Interviewer: The target is a nucleotidyltransferase domain-containing protein from unclassified Caldilineaceae.

Its sequence is: MPFDTSVLDEAIERRSKRLEEERKRLFAQTISLLDKHSCHFGIRSAYIFGSLAQPRRFREHSDVDIAIETSRPELLTEAIGRFSSLLERDVDLVDLSVVPFADRIRREGVPWTPKSS

The starting minibinder is: MITFEEFVREGRRYERLPEREYRRLWRYANRLMDRDSDSPPEAYVRWAFYRVRRRGLRFVRRRLRRR

Designer: All the structures and changes in binding here are predictions, not measurements.

Interviewer: Would swapping the binder's Ser39 to Ala change its predicted binding?

Designer: Yes, it weakens it. This loop serine rests against the target's Pro100 and hydrogen-bonds to its backbone. Alanine keeps the contact but lacks the hydroxyl, and apparently offers nothing in its place. The starting design remains the incumbent.

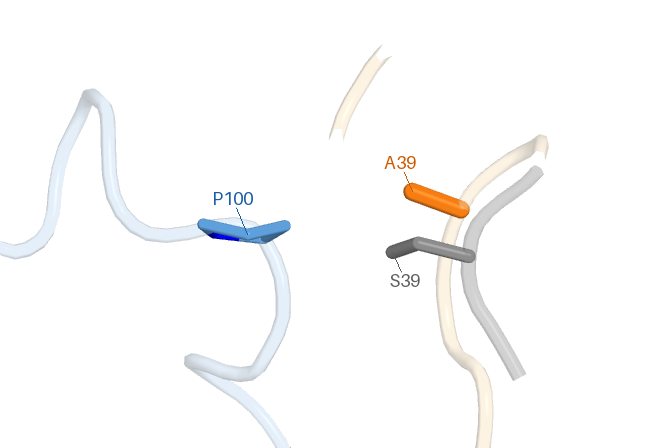
Ser39 to Ala beside the target's Pro100, with the old side chain gray, the new one orange and the target blue. In every panel, a dashed line is a polar contact in that particular model; only those that persist from model to model count as bonds in the text.

Interviewer: Is the design with Tyr44 to Leu and Arg55 to Glu predicted to be a better binder?

Designer: No, a far poorer one, with no reliable placement. In the binder's third helix, Tyr44 touches the target's Pro100, while Arg55 meets its Ile80 and pairs with its Asp92. Glutamate would probably repel that aspartate, though either swap could be responsible.

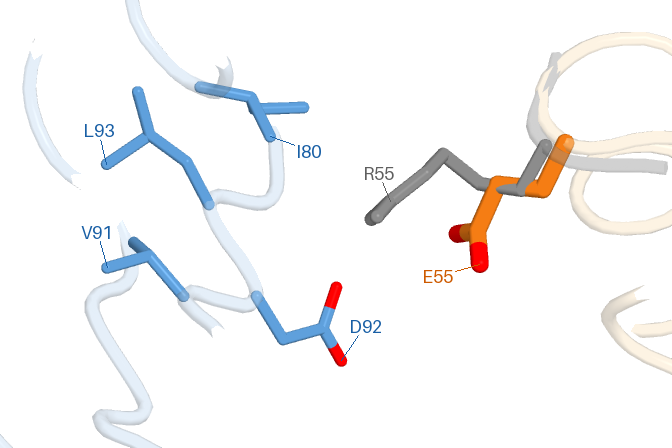
Arg55 to Glu, overlaid on the earlier pose, near target Ile80 and Asp92.

Interviewer: Is Arg54 to Phe expected to enhance or reduce affinity?

Designer: Neither, so the incumbent stays. From the third helix, arginine only grazes the target's Pro73, Leu76 and Thr77. Phenylalanine settles against Leu76, Thr77 and Ile80, but the binder's Tyr50 loses the target's Val98, perhaps cancelling the gain.

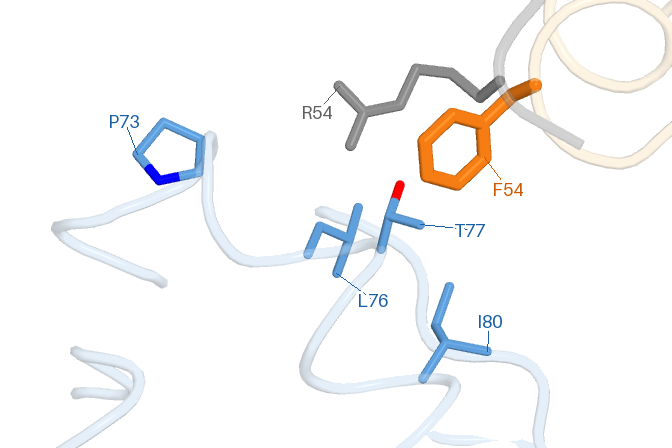
Arg54 to Phe near target Pro73, Leu76, Thr77 and Ile80.

Interviewer: With Ala43 to Arg and Arg51 to Tyr, would you predict a stronger or weaker binder?

Designer: Weaker. Both sit in the third helix. Where alanine hardly reaches the target's Pro100, Arg43 lies against it and hydrogen-bonds to the backbone of Val98 and Val99. But Tyr51 replaces a salt bridge to the target's Asp92 with a hydrogen bond and packing, and the lost charge may outweigh those gains.

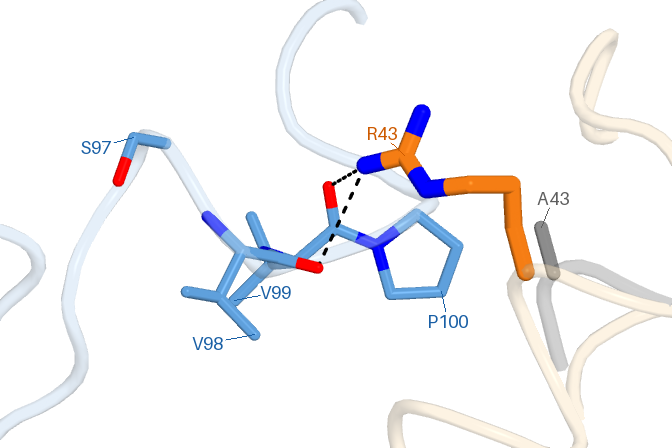
Ala43 to Arg near target Val98, Val99 and Pro100.

Interviewer: Would Trp47 to Phe make any difference to modelled binding?

Designer: Yes, it strengthens it, and this design becomes the incumbent. The third-helix tryptophan covers a hydrophobic target patch of Val94, Val98, Val99, Pro100 and Phe101. Phenylalanine touches all but Val94 here. The smaller ring may fit more comfortably, but the contacts don't explain the gain.

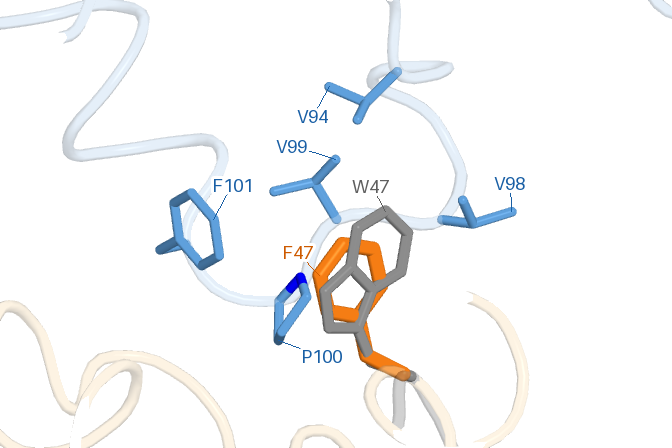
Trp47 to Phe near target Val94 and Val98 through Phe101.

Interviewer: Do Asp36 to Ser and Arg63 to Lys give a better predicted binder than the incumbent?

Designer: Yes, and both carry forward. The binder's loop Asp36 contacts the target's Arg104 and pairs with its Arg107, whereas serine only brushes Phe101 and Arg104. In the fourth helix, Lys63 keeps arginine's salt bridges to the target's Asp63, Asp65 and Asp92. Neither change obviously accounts for the improvement.

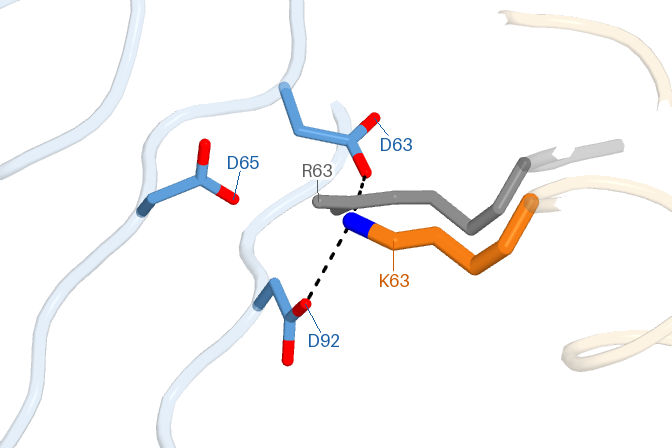
Arg63 to Lys near target Asp63, Asp65 and Asp92.

Interviewer: Are Phe47 to Met and Arg54 to Leu expected to raise or lower affinity?

Designer: To lower it sharply, leaving no dependable model of the complex. In the incumbent, Phe47 covers the hydrophobic patch, now including Val94, and Arg54 leans on the target's Leu76. Flexible methionine may be a poor substitute for a flat ring, but its effect can't be separated from leucine's.

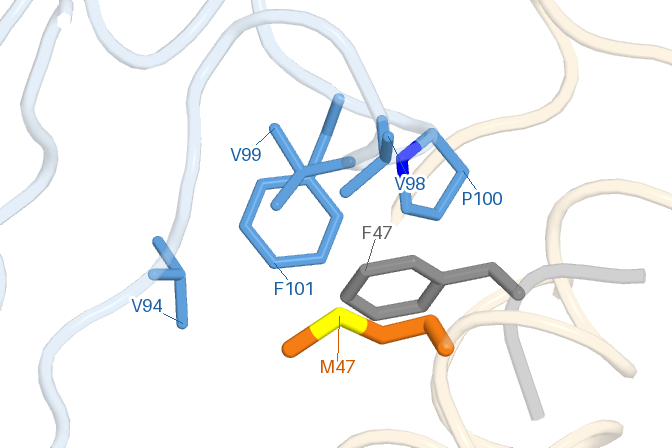
Phe47 to Met near target Val94 and Val98 through Phe101.

Interviewer: Would you call the design with Leu32 to Arg and Asp38 to Pro stronger or weaker in the predictions?

Designer: Much weaker, and its position is uncertain. Leu32, in the binder's second helix, touches the target's Phe101, and loop residue Asp38 hydrogen-bonds to the target backbone at Asp103 and Arg104. Arginine brings charge to a greasy contact, while proline removes the carboxylate and constrains the loop. Either could hurt.

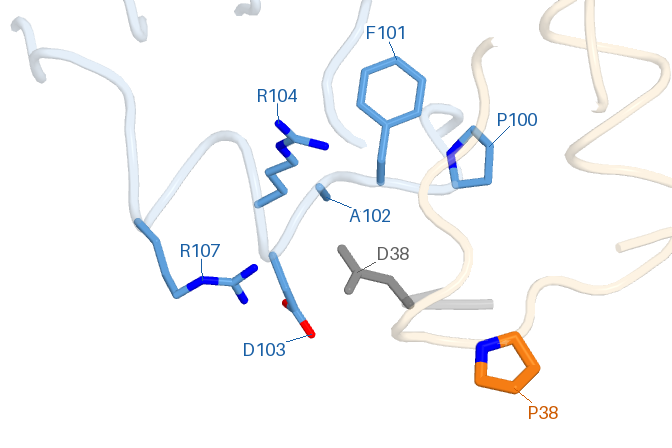
Asp38 to Pro, overlaid on the earlier pose, near target Phe101, Asp103 and Arg104.

Interviewer: Would Ser39 to Tyr with Lys63 to Tyr alter computed binding?

Designer: Yes, it becomes far weaker, with no trustworthy arrangement. A bulky ring may not fit where serine meets the target's Pro100, and neutral tyrosine cannot replace lysine's salt bridges to the target's aspartate cluster.

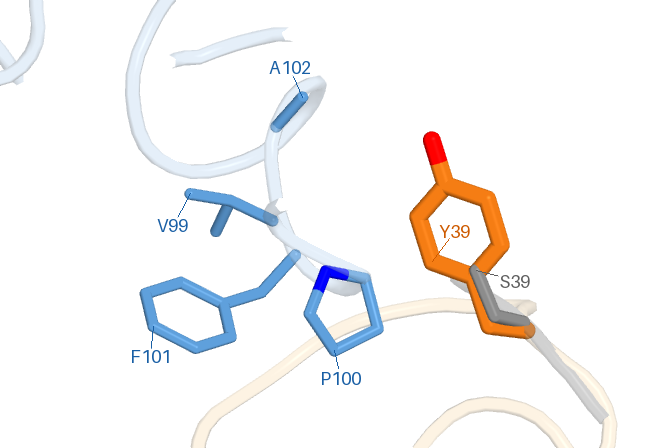
Ser39 to Tyr, overlaid on the earlier pose, near target Pro100 and Phe101.

Interviewer: Is the version with Phe47 to Trp and Lys63 to Ala predicted to bind better?

Designer: No, much worse. Tryptophan touches the same patch as phenylalanine, but alanine makes no lasting target contact, and the binder's Arg55 slips off the target's Ile80. Removing the positive charge from the aspartate cluster is a likely contributor.

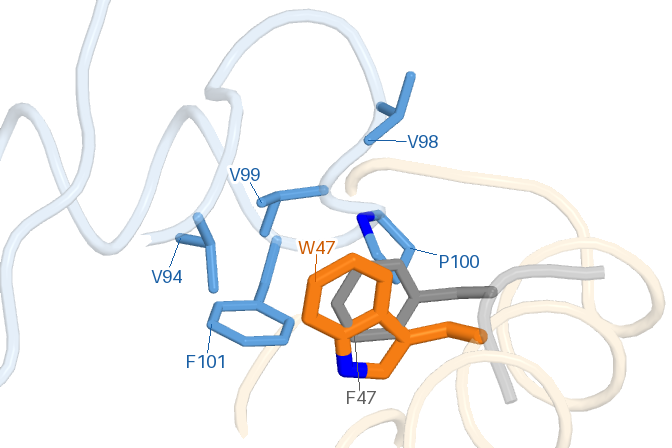
Phe47 to Trp near target Val94 and Val98 through Phe101.

Interviewer: Should we expect Phe47 to Tyr and Tyr50 to Val to enhance or reduce affinity?

Designer: To reduce it greatly. Tyr47 brings a hydroxyl to the hydrophobic patch and misses the target's Val94. One helical turn along, the short Val50 loses tyrosine's contact with the target's Val98. The binder's Asp38 also leaves the target's Phe101. Poorer packing plausibly explains the drop, though neither swap is isolated.

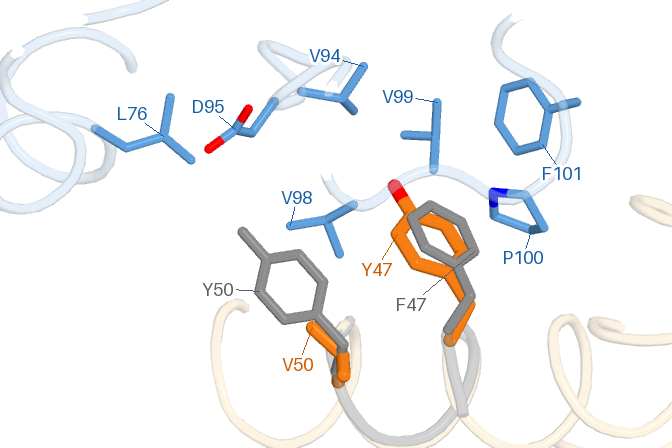
Phe47 to Tyr and Tyr50 to Val near target Val94, Val98 and Phe101.

Interviewer: With Phe47 to Trp and Arg66 to Leu, is the modelled binder stronger or weaker?

Designer: Neither; it is comparable, and the incumbent stays. Tryptophan keeps the patch contacts. Near the binder's end, leucine gives up arginine's hydrogen bond to the target's His61 backbone and its salt bridge to the target's Asp63. The binder's Arg62 picks up a bond to that backbone, which may compensate.

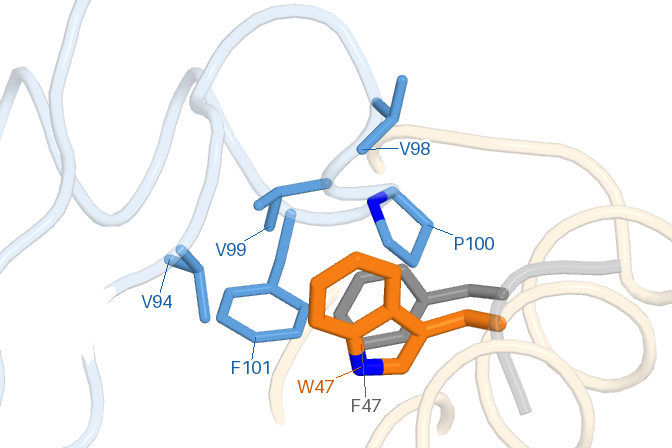
Phe47 to Trp beside target Val94 and Val98 through Phe101.

Interviewer: Would Ser39 to Val with Phe47 to Trp shift predicted binding?

Designer: Essentially no, so neither is kept. Tryptophan again covers the patch, and valine touches the target's Pro100 without serine's hydrogen bond. Nearby, the binder's Arg31 and Asp34 gain contacts with the target's Arg104, and Asp34 pairs with its Arg107. The binder's Asp38 loses its Phe101 contact and Asp103 bond but escapes that aspartate's like charge. These shifts may balance, so serine's bond seems replaceable.

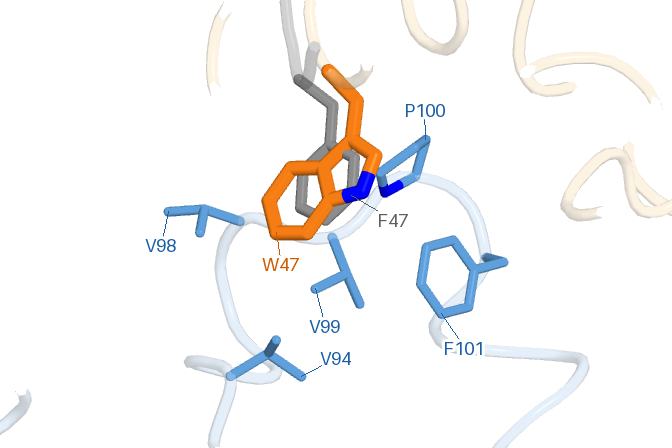
Phe47 to Trp with target Val94 and Val98 through Phe101.

Interviewer: Do Tyr44 to Val and Lys63 to Arg make a better binder in the predictions?

Designer: No, a far poorer one that can't be placed with confidence. Arginine at binder position 63 bridges the aspartates in the starting design, so suspicion falls on losing Tyr44's ring against the target's Pro100. The Leu44 design fares similarly, though it too carries a second swap.

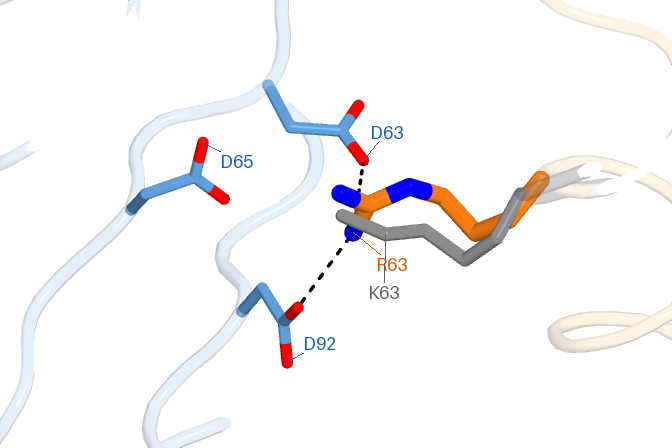
Lys63 to Arg near target Asp63, Asp65 and Asp92.

Interviewer: Is Arg51 to Lys expected to increase or decrease affinity?

Designer: To decrease it greatly. Yet lysine keeps the salt bridge to the target's Asp92, and the binder's Lys63 adds packing there, so the contacts don't explain it. Arginine's longer reach and broad, flat charged group may matter.

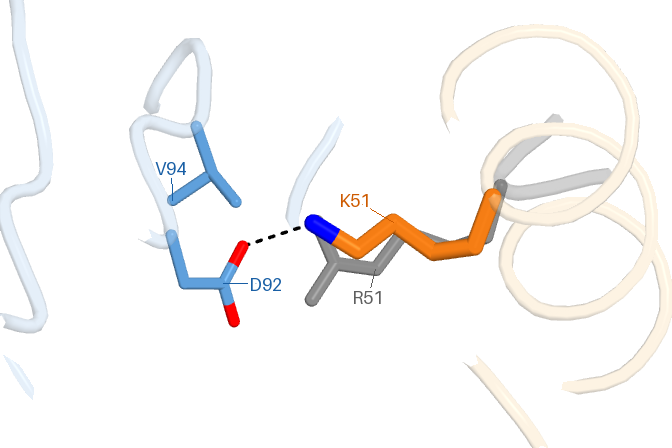
Arg51 to Lys near target Asp92 and Val94.

Interviewer: With Phe47 to Arg, would you predict a stronger or weaker binder?

Designer: Far weaker, with no credible docking. This lone swap replaces the ring on the target's valines, Pro100 and Phe101 with a charged group, which is probably costly to bury there.

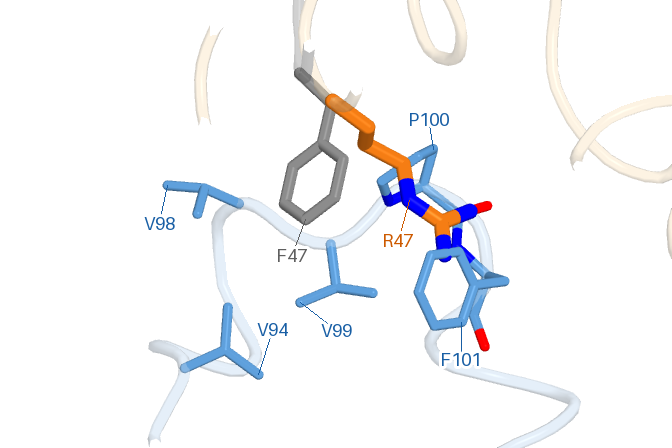
Phe47 to Arg, overlaid on the earlier pose, near target Val94 and Val98 through Phe101.

Interviewer: Would Arg35 to Glu and Asp38 to Glu change modelled binding?

Designer: Yes, it gets stronger, making this the incumbent. In the second helix, Arg35 bonds to the target's Arg104 through backbone, whereas Glu35 forms a salt bridge with it. The longer Glu38 keeps aspartate's contacts and adds a hydrogen bond to the target's Ala102 backbone, though it still sits near the negative Asp103. The binder's Ser36 also settles against Arg104. Charge matching and reach may both help.

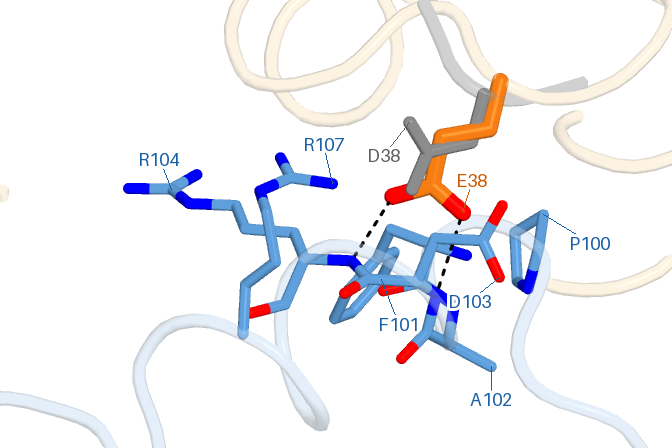
Asp38 to Glu near target Phe101, Ala102, Asp103 and Arg104.

Interviewer: Is the Arg66 to Leu design predicted to bind better than the incumbent?

Designer: No, they're on par, and arginine stays. Leucine loses the hydrogen bond to the target's His61 backbone but still rests against that residue, suggesting the bond adds little.

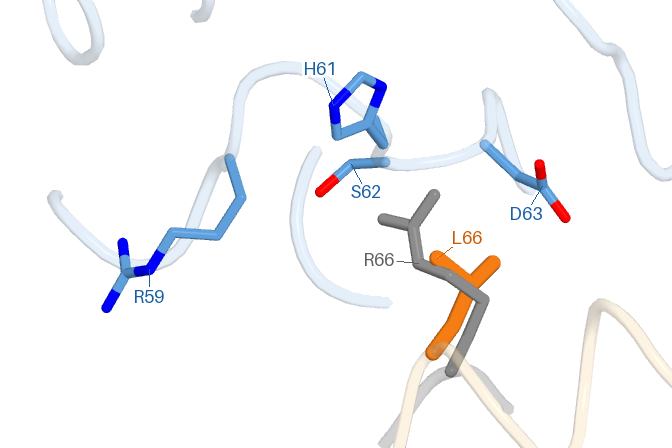
Arg66 to Leu near target His61 and Asp63.

Interviewer: Are Glu35 to Ile and Glu38 to Asp expected to enhance or reduce affinity?

Designer: To reduce it. Isoleucine trades the salt bridge to the target's Arg104 for a backbone bond, and aspartate loses the target's Phe101 and Ala102. The binder's Tyr44 and Arg54 also lose hydrogen bonds to the target's Pro100 and Thr77, respectively. This supports the glutamate pair without showing which matters more.

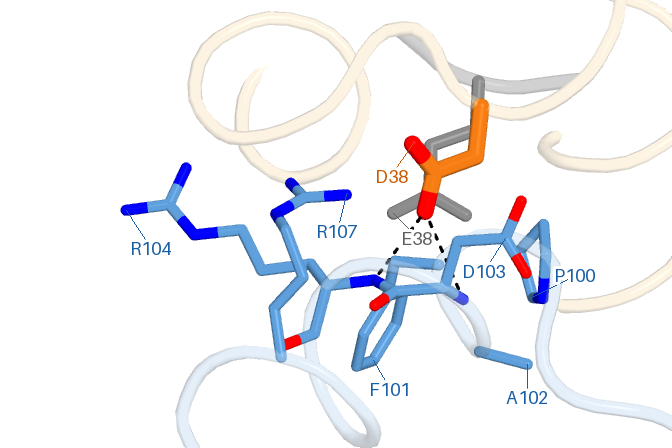
Glu38 to Asp near target Phe101, Ala102, Asp103 and Arg104.

Interviewer: Which design is best overall?

Designer: The one carrying Arg35 to Glu, Asp36 to Ser, Asp38 to Glu, Trp47 to Phe and Arg63 to Lys. It is predicted to bind far better than the start, with a confidently modelled interface.

Its sequence is: MITFEEFVREGRRYERLPEREYRRLWRYANRLMDESSESPPEAYVRFAFYRVRRRGLRFVRRKLRRR

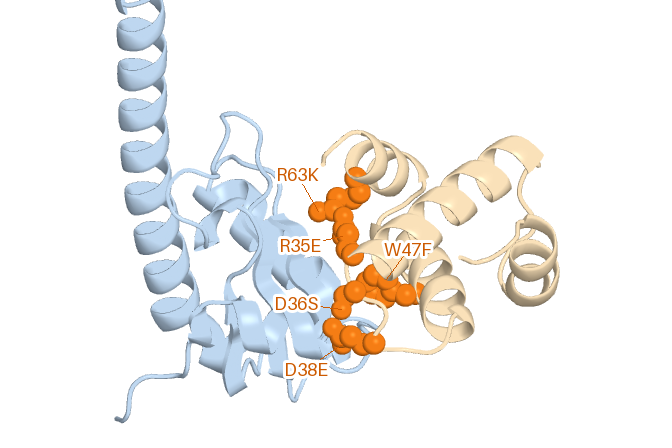
The final complex, with the target pale blue, the binder pale orange and side chains that differ from the start as orange spheres.

Interviewer: What does this target want from a binder?

Designer: The predictions favor an aromatic ring at binder position 47, preferably phenylalanine, on the target's hydrophobic patch around Val98 to Phe101. The binder's Leu32, Tyr44 and Tyr50 flank it, though their support comes only from paired swaps.

They also favor positive charges facing the target's Asp63, Asp65 and Asp92: specifically arginine at binder position 51, and probably arginine at 55 and lysine at 63. Around the target's Ala102 to Arg104, they prefer glutamates at binder positions 35 and 38 together, with serine over alanine at 39. Binder positions 54 and 66 look more forgiving.

They argue against putting charge on the hydrophobic patch, shrinking the flanking tyrosines, or removing or reversing the positive charges at 51, 55 and 63.